Biochemist: The target is a BTB domain-containing protein from Spirurina.

Its sequence is: MTMSDDTFSQRTRLRQFELVVEKRSIFVNAHYLAELSPYFKMLCFEDAFLEARNGRAEIEDEAYDEVVELLRFICPNDNYIIDRKITENNFPLLTHFSSLMQLRDLRRQLESYVENEVHMEKYKPKDENLLEMIVEAMNASFSPNHMDIMYKKLARIDLDHIKTV

The starting binder is: HDDSRRGDRRRRRRFNRLLVLIEVVQMIVRDQFDDDDDDEDRRKKERAIQSKLRKLQSLKKEYSNNGENREEIFEEMVDILHEIIDLLDDN

The two are predicted to dock like this:
């Protein structure tokens, strides 16, 4: 679903730190993120960064909607009925950010997903999703054993699907 | 500036996808032509595909070593990949 998500669009008492992505503001709990991520610890609290001292930091070279989707996955929200499941649809995005933002617990969850779900004979992802899963896992340096599990799902890929680069 | 950075990210993601697709095609070729085949038409097809795969490996190295012509190298790699796929579909 591509509906607009306003969860992080406004400053709140707990979400005081401003992340700027593609010139758009995302308000977050910097202390929470710093406990999950050395990347956010450095981005939000390193004394040498003037913008961090002012409660603001830019995340360059990333997509606003993708950062919001990651934050929806890893941050508390008002609806405590949270179905935070890794799927073939979100695995690529979560894998990209797990590496970029050093999200160790998320990385372990992604590895477990490959080990426990992707390897199952009943796991039959759509070709495009599988290709993106493989691309992002390769970029995140997943082990040869994890990559082999995903490669084994390439059995009879539709050749028309691999013409799009 | 911002437009340049978005372009660089998109180009990196597209190149990485191209690398994955090349690996997929190599696996398909290996399965399809694993045994020696007495059919001369199949042998010619296999030789054409292998020649194109070697060119892809050369271009991949050139892409990594030469930043100035990366877009041209990328487009040539995509063209060659499509040629291989067309040969695989031609049964």

Structural biologist: All structures and binding outcomes here are computed predictions, not measurements.

Biochemist: Will I28R let the binder engage the target more strongly?

Structural biologist: Yes, more strongly, by prediction. In binder helix 1, I28 only grazes target I157, L159 and I162. Arginine lies against L159 and hydrogen-bonds to the target backbone at L154, A155 and I157. Its long reach and hydrogen-bond donors probably suit the carbonyls exposed where a target helix ends. This variant becomes the parent sequence.

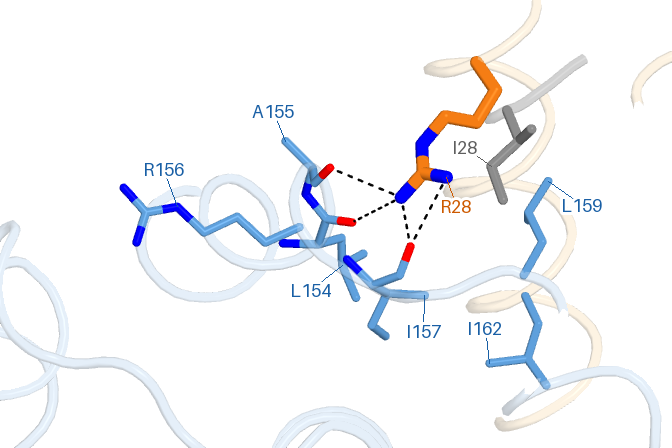
I28R near target L154, A155, I157 and L159, with the old side chain gray, the new one orange and target residues blue. Dashes in these pictures mark polar contacts in a single prediction; the text goes by what most predictions agree on, which may be fewer bonds.

Biochemist: Is binding impaired by R6A with R9K?

Structural biologist: Yes, it's predicted to be impaired. In helix 1, alanine gives up most of R6's contact with target D61. Lysine trades R9's hydrogen bond and packing with target H96 for a bond to the D61 backbone and a salt bridge with E62. Either change could be responsible, and neither is kept.

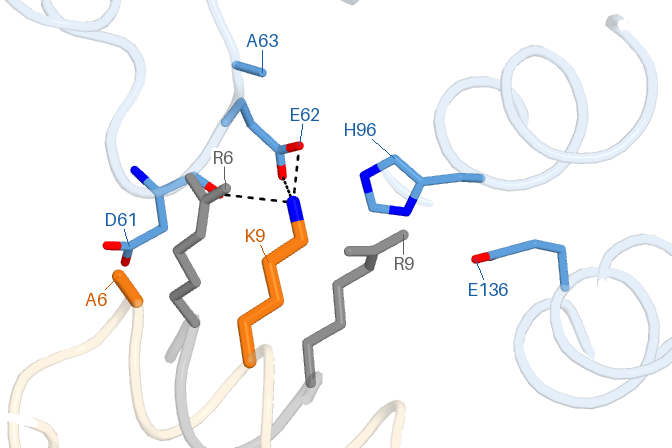
R6A and R9K with target D61, E62, A63, H96 and E136.

Biochemist: Is the D2E variant better, worse, or the same as the parent sequence for binding?

Structural biologist: About the same, as modelled. D2, in a binder loop, merely brushes target D61, and glutamate finds no lasting partner, so there seems little to lose. D2 stays.

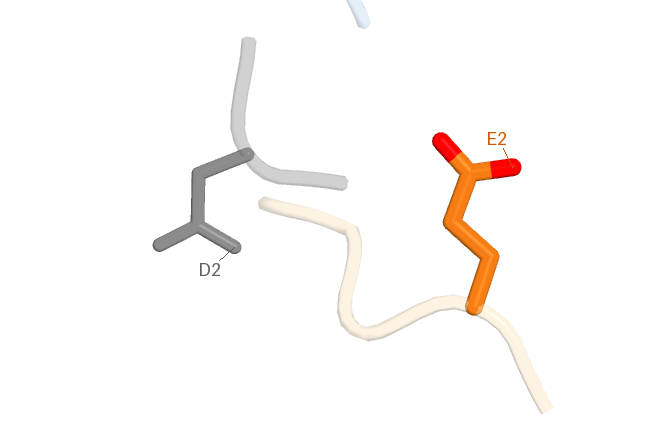
D2E, with the old binder overlaid on the new pose and no target residue close enough to draw.

Biochemist: Is F74Q something I'd regret ordering, binding-wise?

Structural biologist: Probably; predicted binding gets worse. F74, in helix 3, rests against target V165, whereas glutamine makes no stable contact. Binder V24 also loses target I162. A polar amide is likely a poor replacement for the ring in this nonpolar setting, so F74 stays.

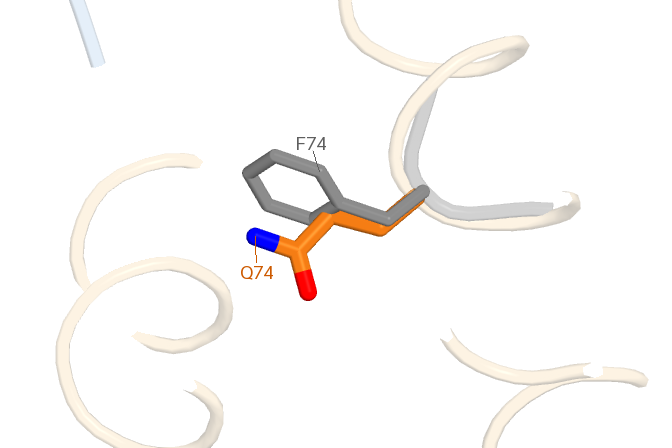
F74Q, with the old binder overlaid on the new pose and no target residue near enough to show.

Biochemist: Will R12G strengthen the binder's hold?

Structural biologist: No, it's expected to bind about as strongly. Glycine removes the hydrogen bond from this helix 1 position to target N139, while binder R9 shifts its hydrogen bond from target H96 to the D61 backbone. The bond to N139 appears dispensable, but the substitution isn't adopted.

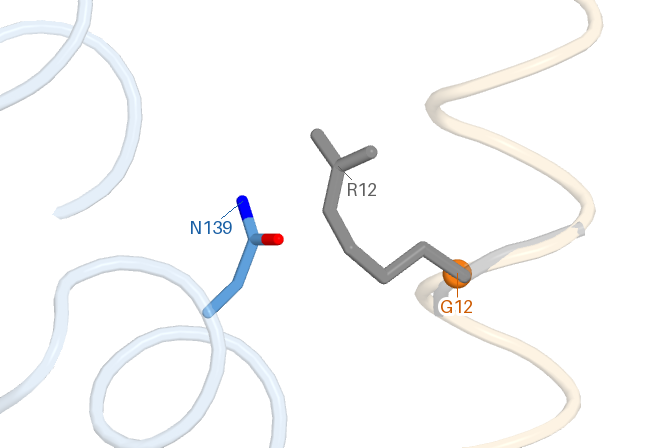
R12G beside target N139.

Biochemist: Does H1G impair binding?

Structural biologist: No, predicted binding is preserved. Neither residue at the binder's N-terminal tip keeps contact with the target. Binder V24 picks up target I157 without evident benefit, and the parent sequence is unchanged.

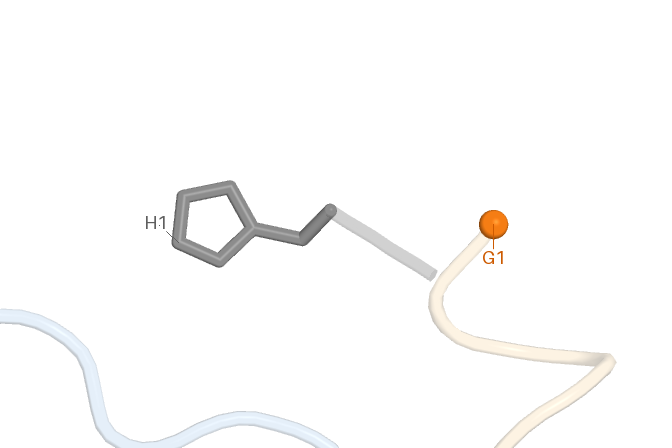
H1G, with the old binder superimposed on the new pose and no target residue within drawing range.

Biochemist: How does R28V compare with the parent sequence: better, worse, or the same?

Structural biologist: Far worse, in the prediction. Valine still touches target L159, but its side chain cannot hydrogen-bond to the backbone of L154, A155 and I157. Along helix 1, binder N16, R17 and V20 also lose packing. With both isoleucine and valine trailing arginine, those backbone bonds look like the main value of this position. R28 stays.

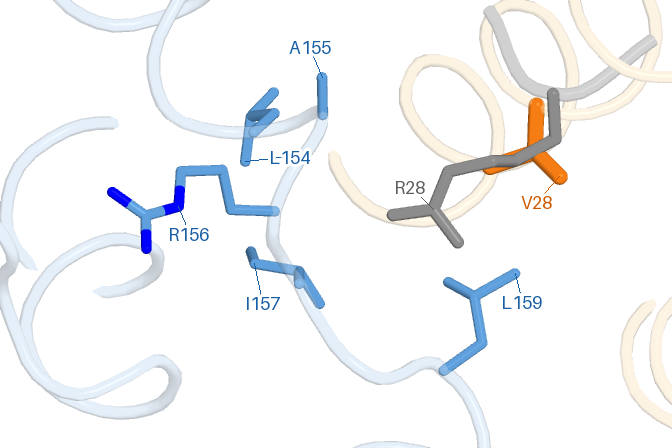
R28V with target L154, A155, R156, I157 and L159.

Biochemist: Would I regret ordering R13I with H82D?

Structural biologist: No, the pair improves predicted binding. In helix 1, isoleucine gives up R13's salt bridges with target E132 and E136 but stays against V135, a natural partner for a nonpolar side chain. In helix 3, aspartate hydrogen-bonds to target T164, where histidine bonds to the K163 backbone. Elsewhere, binder R6 gains bonds to target E22 and E62, and binder N16 to target N139. I can't divide the credit, and both substitutions carry forward.

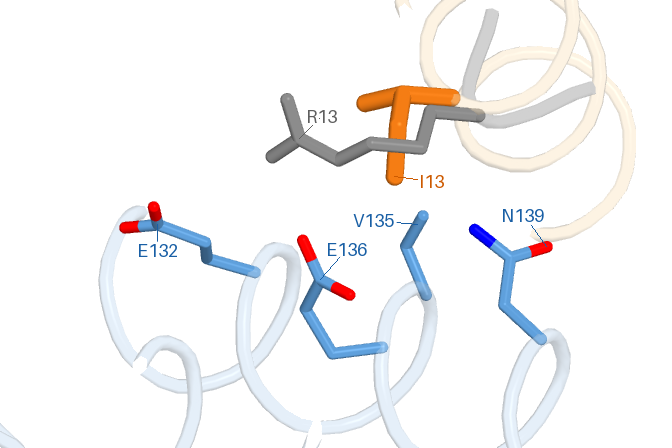
R13I with target E132, V135, E136 and N139.

Biochemist: Will R12W plus N16L make the binder engage more strongly?

Structural biologist: Yes, the computed binding is stronger. Both sit in helix 1. Tryptophan hydrogen-bonds to target N139, which R12 only leans on in this parent sequence. Leucine loses N16's hydrogen bond to that residue and nestles against target V135 and N139, while binder I13 also reaches N139. More nonpolar cover around V135 may help, though neither substitution is tested alone. Both are kept.

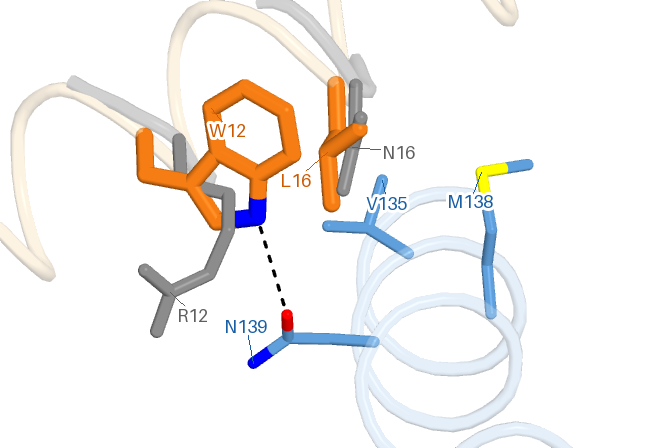
R12W and N16L with target V135, M138 and N139.

Biochemist: Is binding impaired by R6A with V78S?

Structural biologist: No, it's predicted to be preserved. Alanine keeps target D61 but loses R6's salt bridge with E22 and its packing against E62 and A63. In helix 3, V78 sits against target V165, while serine only skims T164 and V165. The contacts don't explain why these losses are tolerated. Neither substitution is retained.

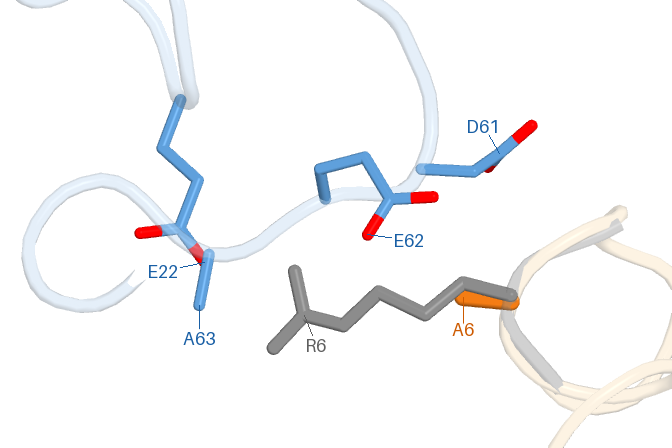
R6A with target E22, D61, E62 and A63.

Biochemist: Is the variant with I13E and V25I better, worse, or the same?

Structural biologist: Far worse, as modelled. Glutamate abandons I13's packing against target V135 and N139 and puts a negative charge near E136, which also loses its salt bridge with binder R9. Further along helix 1, isoleucine makes less contact with target L159 than V25 does. Charge repulsion is a plausible cause, but V25I may contribute. Both are dropped.

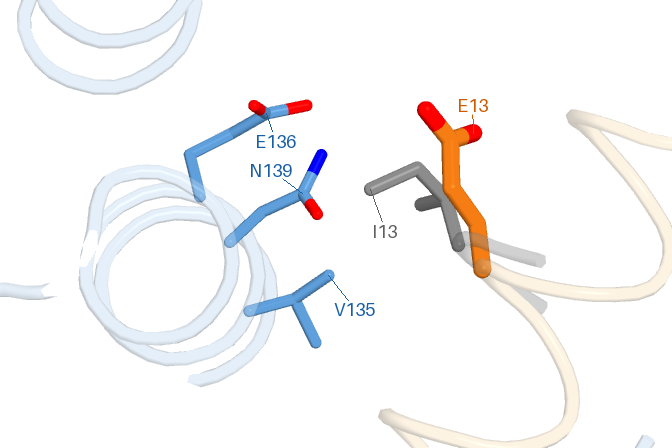
I13E with target V135, E136 and N139.

Biochemist: Is L81M with D89L an order I'd regret?

Structural biologist: No, binding is expected to improve. Both are in helix 3, where methionine touches target T164 just as L81 does. D89 sits near the similarly charged target D160, whereas leucine packs against L159 and D160. Binder R28 and L88 also gain contact with target L159. Replacing repulsion with packing could explain the gain, although D89L isn't isolated. Both enter the parent sequence.

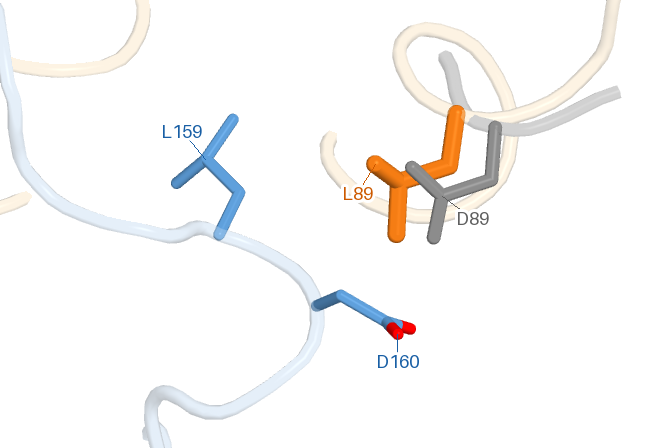
D89L with target L159 and D160.

Biochemist: Will R47A and Q57E give stronger engagement?

Structural biologist: No, predicted binding is about as strong. Both positions are in helix 2 and have no persistent target contact before or after. Binder L21 loses target I162 and binder L88 loses target L159, at no apparent cost. The parent sequence stands.

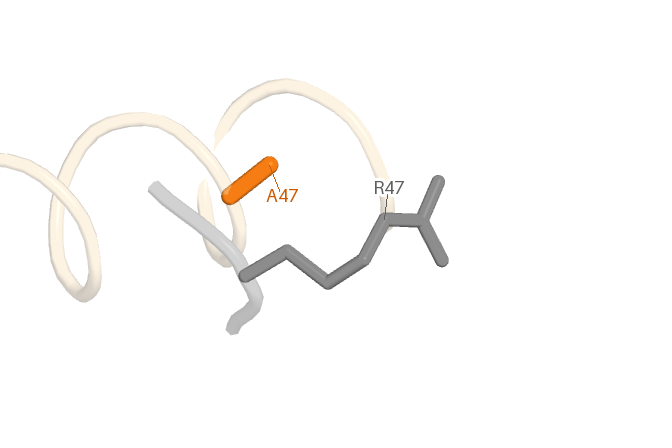
R47A, with no target residue close enough to draw.

Biochemist: Does R5K impair binding?

Structural biologist: No, it's preserved in the prediction. Lysine, in helix 1, still lies against target D61 but lacks R5's salt bridge to it, suggesting that the bridge adds little. R5 stays.

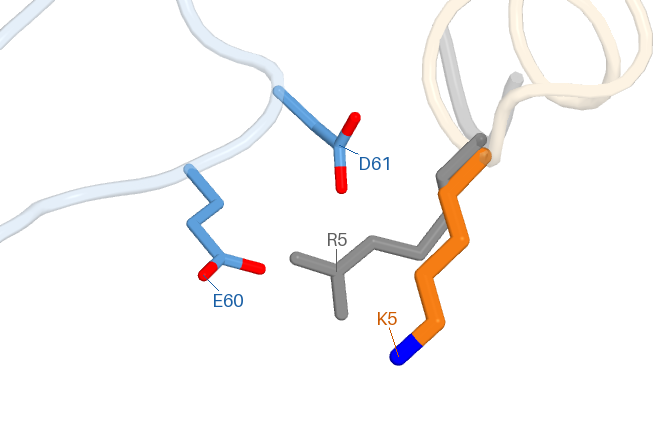
R5K with target E60 and D61.

Biochemist: And M27I with D31E: better, worse, or the same as the parent sequence?

Structural biologist: Worse, by prediction. In helix 1, M27 rests on target L154, while isoleucine meets Y151, K152 and A155 instead. Neither acid at binder position 31 holds a target contact, and binder R6, I13 and L21 each lose some packing. Flexible methionine may fit better than branched isoleucine, but I can't rule out D31E. Neither is kept.

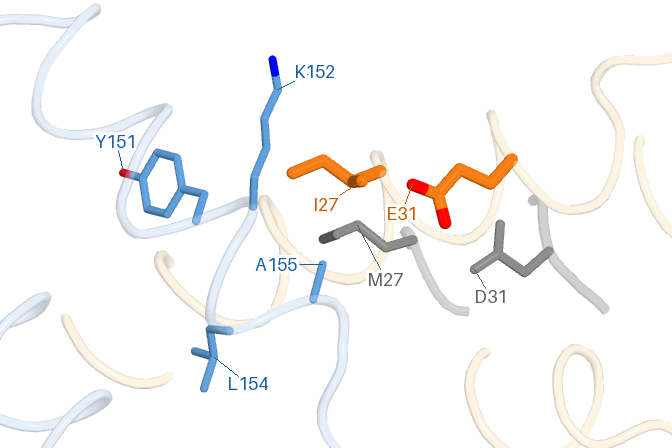
M27I and D31E with target Y151, K152, L154 and A155.

Biochemist: Which design is best overall?

Structural biologist: The one carrying R12W, R13I, N16L, I28R, L81M, H82D and D89L. It is predicted to bind far better than the start, with a confidently modelled interface.

Its sequence is: HDDSRRGDRRRWIRFLRLLVLIEVVQMRVRDQFDDDDDDEDRRKKERAIQSKLRKLQSLKKEYSNNGENREEIFEEMVDIMDEIIDLLLDN

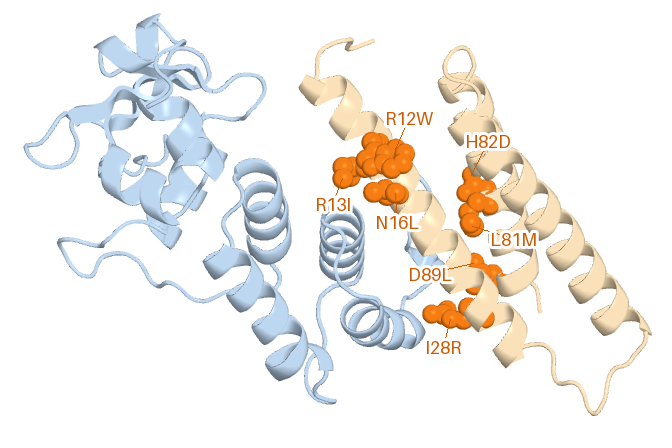
The final complex, with the target pale blue, the binder pale orange and side chains that differ from the start as orange spheres.

Biochemist: So what does this target want from a binder?

Structural biologist: The predictions favor a largely nonpolar face on helices 1 and 3, with well-placed hydrogen bonds. The clearest preference is arginine at binder position 28, reaching the target backbone around A155 and I157. Phenylalanine also beats glutamine at 74, although it makes no steady target contact in the final complex.

Along helix 1, they favor nonpolar I13 and L16 over target V135, with W12 bonding to target N139. Along helix 3, they favor M81 and D82 at target T164, and nonpolar L89 at target L159 and D160. These all arrive in pairs, so their individual worth is uncertain. Binder V20, L21, V24 and M27 cover the hydrophobic patch of target L131, I134, L154, I157 and I162, while binder R9 and R17 pair with target E136 and E128.

The predictions argue against branched aliphatic residues at binder position 28 and, more tentatively, against acids at 13 or 89 facing target E136 or D160, isoleucine at 27 and lysine at 9. The substitutions tried at binder positions 1, 2 and 5 and in helix 2 make little difference to predicted binding.